# A nanobody against a Cro/CI family regulator

## The starting design

The starting design was a 115-residue nanobody (VHH) set against a Cro/CI family transcriptional regulator from Betaproteobacteria, with both its CDR loops and its framework touching the target. All structures and binding outcomes here are predictions from modeled complexes, not measurements.

Target sequence: MDKLRTYLNSMAPEKQEEFARRCGTTLGYLRKAISADQQFDVQLCINIEVESMGAVRCEHLRPKVTWSKLRGSAVVA

Starting binder: QVQLQESGGGLVQPGGSLRLSCAASGSVSSILYEGWYRQPPGKQREWVATIGSDGGAKYADSVKGRFAISRDNAKNTVYLQMNDLKPEDTAVYYCNANMGYSESWGQGTQVTVSS

This is the structural model for those sequences.
């Protein structure tokens, strides 16, 4: 979750809300989940990765899922 | 399926420049964005830069202002221009294509920055 927090904080507030909307969620939900260390569902993880163009990856959001077996991904720090 | 082929790696002195290329083939219309990652010796692969289909680019803080990612849509090729290279830029550089539910990686090209 730290990478998502850092990514959101790097942009202006209106850009943060736009990002959340493109992911199919709200900024309030993202902020609540970050604060509570709550796991996103798989589809939201994919949406966040795509909309951030890989700045935040699925393995950063749900590290217990073996994404490499699902997508042929390498482990990214 | 998307296949990626990197080229352009090599040995360069600090302060020098290299240009990496990544040619994509196969189902290239399915690509949502492309980018470069690198794996320094003894470390895990880390993000460097990505570029979307509209040409919008994003960079890791460690390379901002020194690296530039670009795309030639006619050749299905993405480039990474690396300037002011430093020893800490030494790594195997991997091209990546993301299709949403899947992604593809190239084989990697070695970049070594040493005096």

Residues are numbered sequentially along each chain, not by an antibody scheme. In CDR1, Leu32 and Tyr33 rested on the target's Val50, and Tyr33 also covered Met53 and Gly54. In CDR2, Thr50 and Lys58 both met the target's Met53. CDR3 was more polar: Asn98 hydrogen-bonded to the target's Glu49, Tyr101 did the same with Gln43, and Glu103 formed a salt bridge with Arg57. Framework residues Tyr37, Arg45 and Trp105 lay along the target's C-terminal tail.

Each later design added a mutation to the current lead, the best design up to that point, and was compared with it.

## CDR1 and CDR2 at Val50 and Met53

Carrying L32E, the binder was predicted to interact with the target far more weakly than the current lead did. Leu32 had made a hydrophobic contact with the target's Val50, and the glutamate variant had no reliable placement. A carboxylate beside a valine would probably shed water without gaining a polar partner.

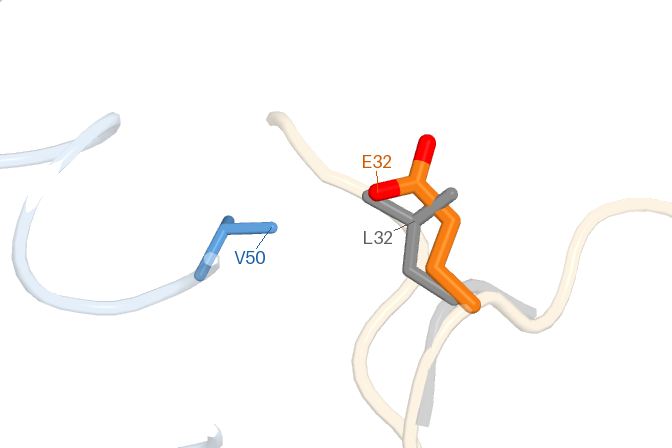
L32E laid onto the earlier design's pose beside target Val50, with the old side chain gray, the new one orange and target residues blue. Each close-up shows one of several predicted models, with close polar atoms joined by dashes; the description keeps to bonds found in a majority of the models.

Predicted binding, given T50Y, dropped sharply. The binder's small Thr50 had both leaned on the target's Met53 and hydrogen-bonded to its backbone. With tyrosine the complex could not be modeled with confidence, perhaps because the ring was too large and held its hydroxyl too far out for that bond.

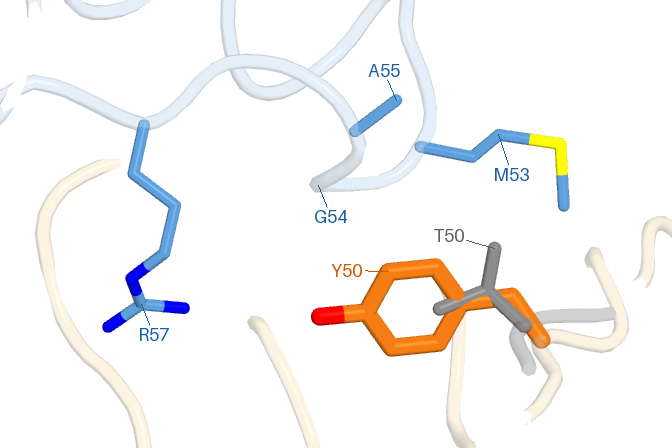
T50Y with target Met53, Gly54, Ala55 and Arg57.

A57M was likely neutral for binding, relative to the current lead. The binder's Ala57 had no consistent contact with the target, and methionine only grazed the target's Met53, while framework Arg45 picked up a contact with Val76 in the tail. The position seemed too peripheral for the added bulk to matter, and alanine stayed.

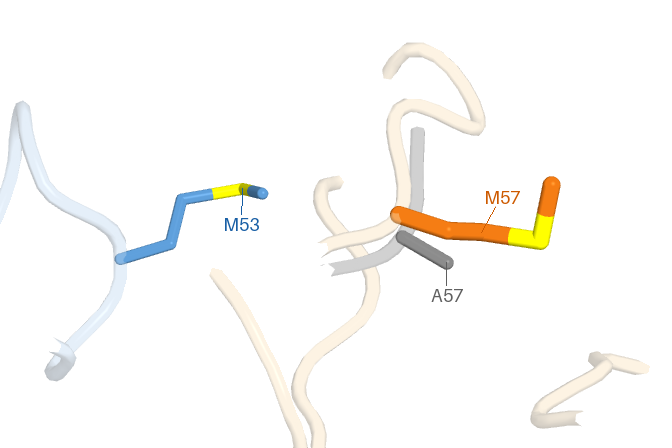
A57M with target Met53.

## CDR3 around Arg71, and the CDR1 edge

Per the model, binding after S102Y moved upward, and this design became the current lead. Ser102 had only brushed the target's Arg71, whereas tyrosine lay against it, as aromatic rings often do with arginine. The backbones of binder Gly100 and Glu103 now hydrogen-bonded to Arg71, and Trp105 bonded to the backbone of the target's Gly72. The ring may have seated the whole loop more closely, outweighing the lost contacts of binder Trp47 and Trp105 with target Ala55 and Val76, respectively.

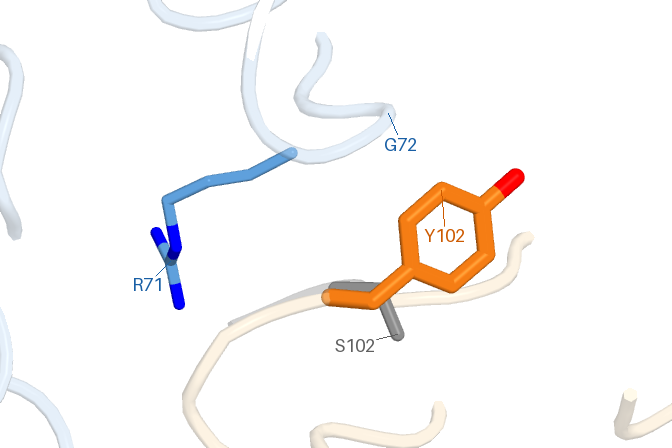
S102Y with target Arg71 and Gly72.

Against the current lead, now carrying Tyr102, N98R likely lost on binding by a wide margin. The hydrogen bond from Asn98 to the target's Glu49 became a salt bridge, but the new positive charge also sat near the target's Arg71. Binder Gly100 lost its bond to Arg71, and Leu32 left the target's Val50. Repulsion and extra bulk probably cost more than the salt bridge returned.

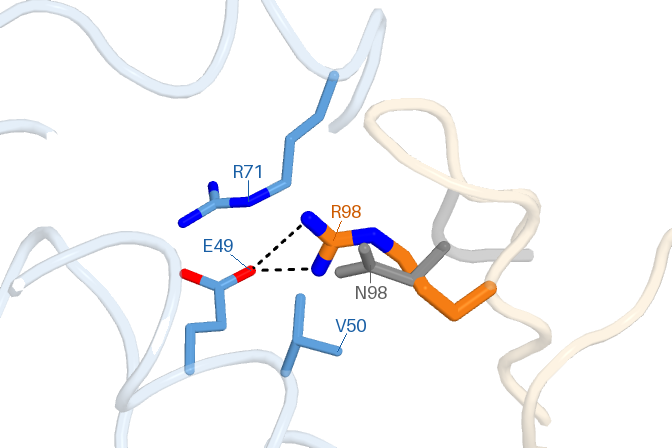
N98R with target Glu49, Val50 and Arg71.

With E103Q, the modeled interaction was weaker than the current lead's. Glu103 had paired with the target's Arg57 and hydrogen-bonded to Ser73, at the price of lying near the like-charged Glu49. Glutamine turned that repulsion into a hydrogen bond and kept both the backbone bond to Arg71 and the packing on Ser73. It gave up the salt bridge and the Ser73 hydrogen bond, which were apparently worth more.

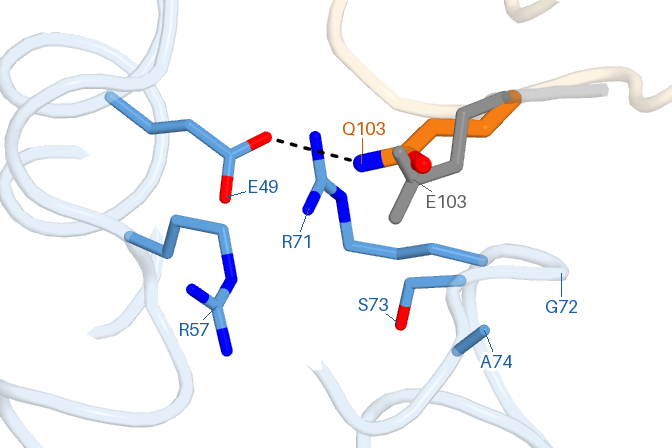
E103Q with target Glu49, Arg57, Arg71 and Ser73.

Given Y101H, expected binding fell. Tyr101 had hydrogen-bonded to the target's Gln43 and rested on both Gln43 and Ile46. Histidine did neither and made only glancing contact with the target's Leu70 and Arg71. Its shorter, more polar side chain seemed unable to replace tyrosine's reach and hydrophobic surface.

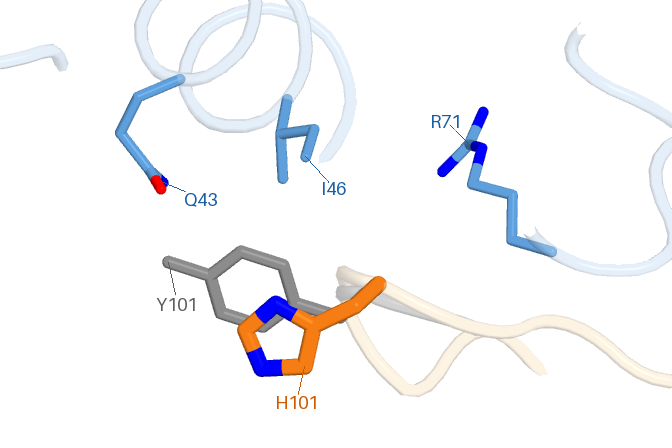
Y101H with target Gln43, Ile46 and Arg71.

Back in CDR1, L32D was likely very detrimental to binding. It replaced the leucine on the target's Val50 with a short acid, and no dependable binding arrangement emerged. Together with L32E, this suggested that the hydrophobic contact tolerated negative charge poorly at either side-chain length.

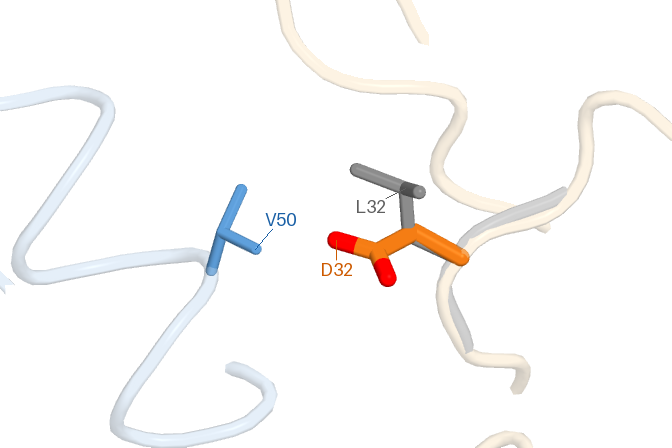
L32D laid onto the earlier design's pose beside target Val50.

After E103R, modeled binding moved steeply downward from the current lead, and the binder's position became uncertain. Arginine might have paired with the target's Glu49, but it removed the acid that had engaged Arg57. It also brought positive charge to a site flanked by the target's Arg57 and Arg71, a plausible source of repulsion.

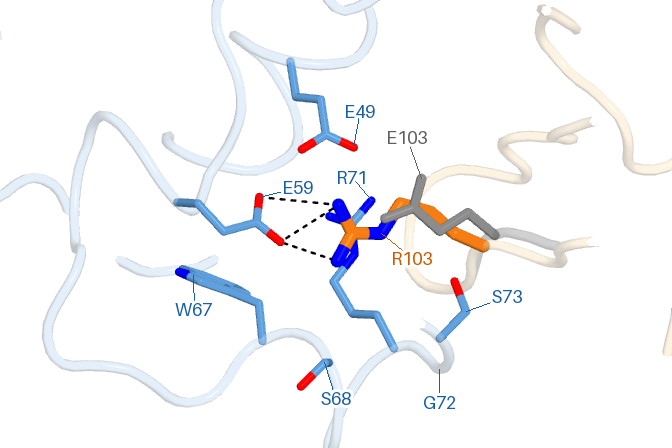
E103R with target Glu49, Glu59, Arg71 and Ser73.

E103L likely lost heavily to the current lead on binding, again without a trustworthy model of the complex. Leucine could reproduce neither glutamate's salt bridge to the target's Arg57 nor its hydrogen bond to Ser73. Since neutral glutamine had cost less, polarity seemed to matter here as well as charge.

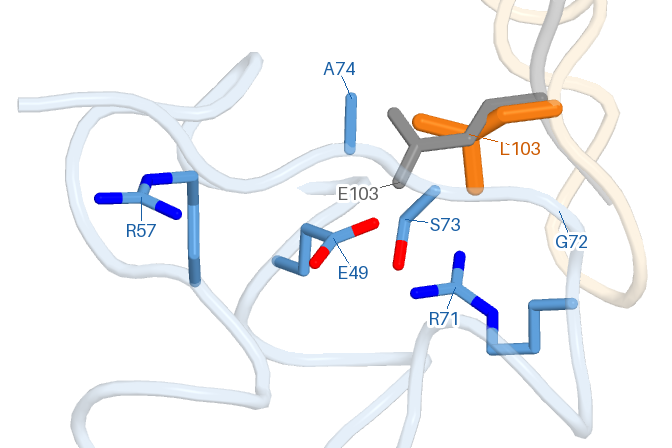
E103L with target Glu49, Arg57, Arg71 and Ser73.

Carrying Y102P, the binder formed a weaker predicted interaction than the current lead. Proline scarcely reached the target's Arg71, on which the tyrosine had rested. Contacts shifted elsewhere too: binder Tyr37 gained a hold on the target's Gly54 and Arg57 but left Val76, and Leu32 left Val50. Losing the broad ring probably loosened the fit, and proline's rigid backbone may have contributed.

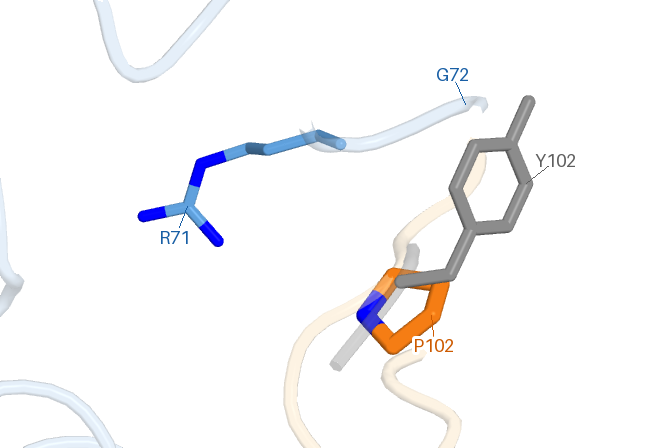
Y102P with target Arg71 and Gly72.

Computed binding also declined with Y102M. Methionine still lay against the target's Arg71, but binder Gly100 lost its backbone bond to that residue, and CDR1 lost the Leu32 contact with target Val50 and the Tyr33 bond to Gly54. A flexible chain apparently supported the interface less well than a flat ring.

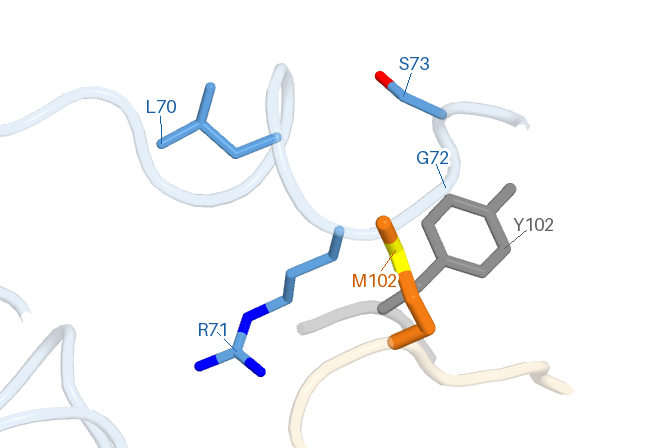
Y102M with target Leu70, Arg71, Gly72 and Ser73.

E103D was likely highly detrimental to binding, relative to the current lead. Aspartate kept the salt bridge to the target's Arg57 and the hydrogen bond to Ser73. However, the backbone bond to Arg71 and the packing on Ser73 disappeared, as did the bond from binder Trp105 to target Gly72. Reaching the same partners with a shorter side chain may have pulled the loop out of line. Glutamine had preserved the lost contacts and fared less poorly, so length appeared to count at least as much as charge.

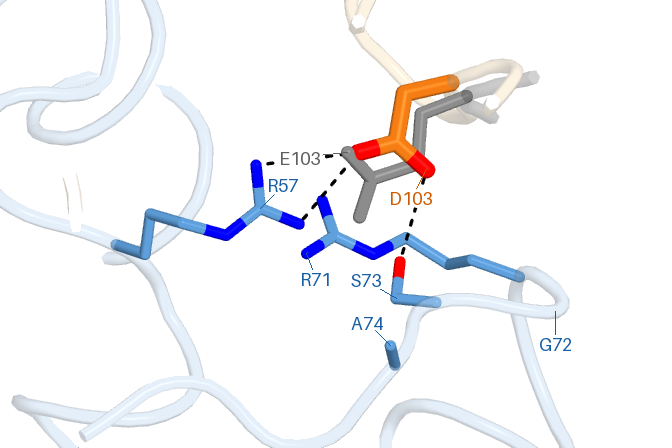
E103D with target Arg57, Arg71, Gly72 and Ser73.

## The patch around Met53

Per the model, G52K moved binding neither up nor down to any clear degree. The binder's Gly52 had hardly touched the target's Met53, and lysine packed against it, presumably through its hydrocarbon stem. Framework contacts were gained with the target's Arg57 and Ala55 and lost with Ala74. The exchange brought no evident benefit, and glycine was retained.

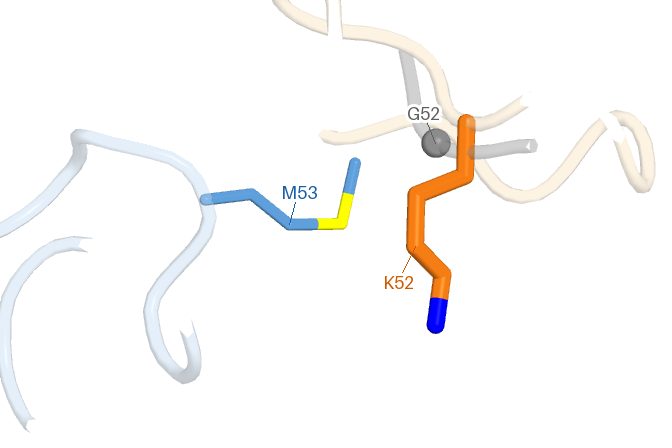
G52K with target Met53.

Against the current lead, Y33S likely lost a great deal on binding. Tyr33 had spread across the target's Val50, Met53 and Gly54 and hydrogen-bonded to the Gly54 backbone. With serine, the model found no convincing way to place the binder. Serine kept a hydroxyl but lacked the ring, so it could probably neither cover the patch nor reach that backbone.

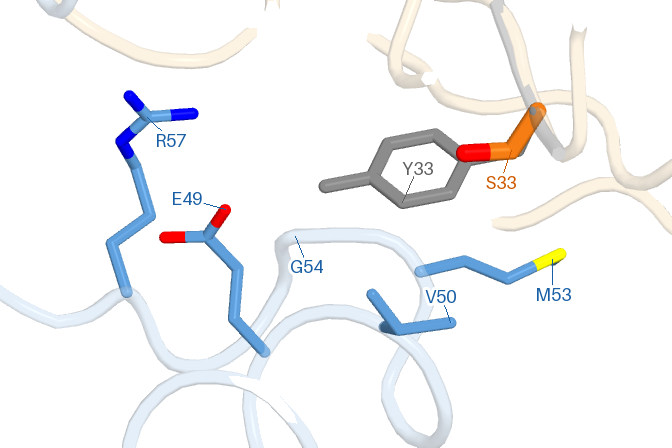
Y33S laid onto the earlier design's pose, with target Glu49, Val50, Met53 and Gly54.

With K58I, the predicted interaction roughly matched that of the current lead. Isoleucine rested on the target's Met53 as lysine had, and binder Tyr33 added a hydrogen bond to the backbone of target Glu49. Either side chain seemed to supply enough nonpolar surface, and the mutation was not carried forward.

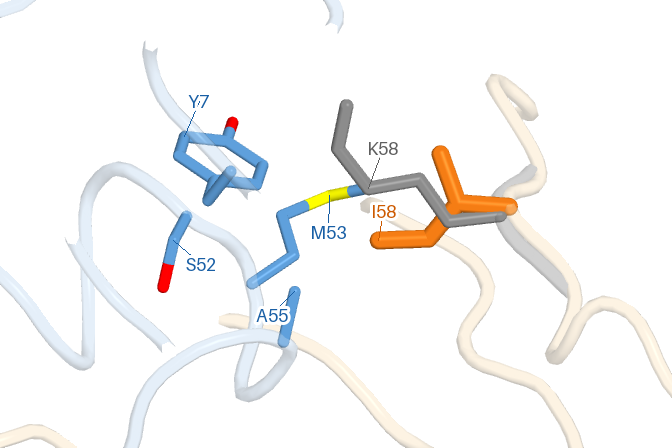
K58I with target Tyr7, Ser52, Met53 and Ala55.

## CDR3 between Ile46, Val50 and Arg71

Predicted binding, given G100T, fell a long way. Gly100 had bonded to the target's Arg71 through its backbone, while threonine lost that bond and only skimmed Ile46. The binder's Leu32 also came off the target's Val50, and Tyr33 lost its bond to Gly54. A side chain branching so close to the backbone may have distorted the loop while offering little in return.

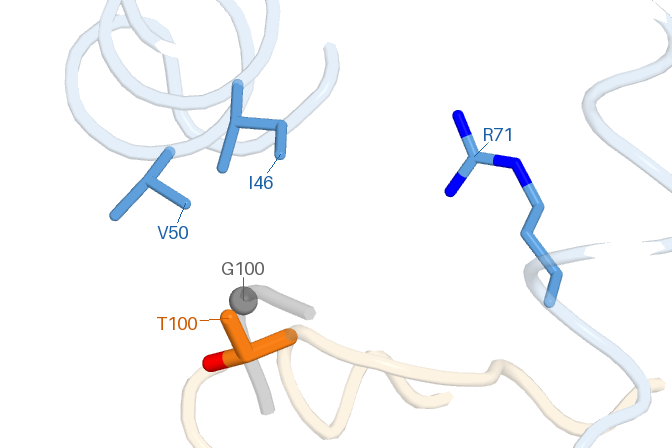
G100T with target Ile46, Val50 and Arg71.

Y102L was likely detrimental to binding, relative to the current lead. Leucine kept contact with the target's Arg71, but binder Gly100 no longer bonded to that residue, and Glu103 let go of the target's Ser73. As with methionine, hydrophobic bulk alone did not seem to hold the neighboring loop residues as tyrosine did.

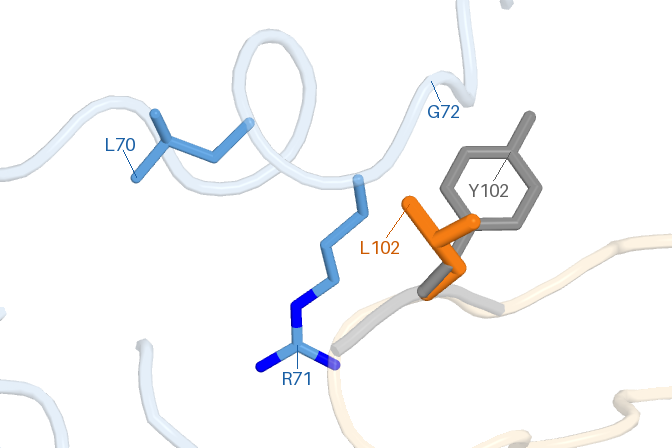
Y102L with target Leu70, Arg71 and Gly72.

After G100R, modeled binding moved upward, and this design became the current lead. Arginine kept glycine's backbone bond to the target's Arg71, packed against Val50 and hydrogen-bonded to Asn47. Binder Tyr33 also gained a bond to the backbone of target Glu49. The position evidently did not require glycine. Unlike threonine, arginine is unbranched near the backbone, which probably let it preserve the loop's shape while reaching new surface.

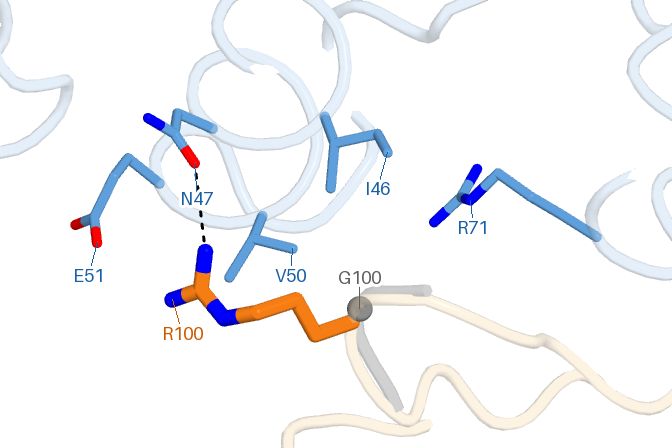
G100R with target Ile46, Asn47, Val50 and Arg71.

## The final design

The best design overall carried S102Y+G100R and was predicted to bind far better than the starting design. Its modeled interface was of moderate confidence.

Final binder: QVQLQESGGGLVQPGGSLRLSCAASGSVSSILYEGWYRQPPGKQREWVATIGSDGGAKYADSVKGRFAISRDNAKNTVYLQMNDLKPEDTAVYYCNANMRYYESWGQGTQVTVSS

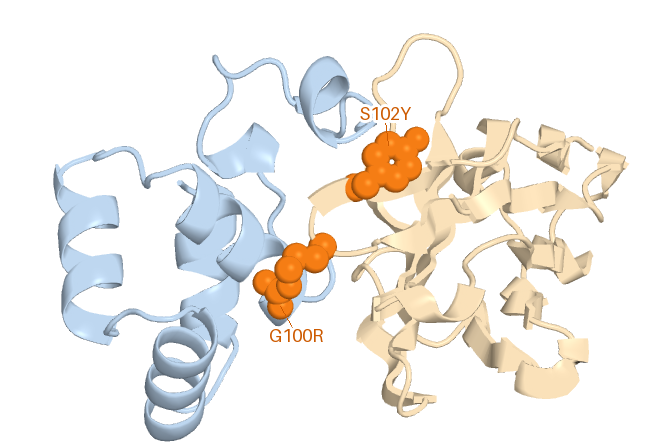
The whole final complex, with the target pale blue, the binder pale orange and the side chains that differ from the start as orange spheres.

## What the target wants from a binder

The predictions favored a CDR3 fitted closely along the target's Arg71 to Ser73, with its backbone hydrogen bonds intact. At binder position 102 they favored tyrosine against Arg71 over serine, proline, methionine or leucine. At 103 they favored glutamate, which had the charge to pair with the target's Arg57 and the length to keep the loop aligned. Position 100 did best with a long arginine reaching the target's Asn47 and Val50, position 101 with tyrosine on Gln43 and Ile46, and position 98 with a small, neutral asparagine bonding to Glu49.

On the target's Val50 to Gly54 patch, the predictions favored hydrophobic leucine at binder position 32, aromatic tyrosine at 33 and small, polar threonine at 50. Binder positions 52, 57 and 58 each tolerated the substitution tried, without clear gain. The framework contacts with the target's tail were part of the interface but were never mutated.

The predictions argued against acids at binder position 32, a large ring at 50, loss of tyrosine at 33 or 101, threonine at 100, arginine at 98 and every replacement tried at 103. They favored new contacts that left the surrounding interface intact, and even a salt bridge did not compensate when neighboring contacts were lost.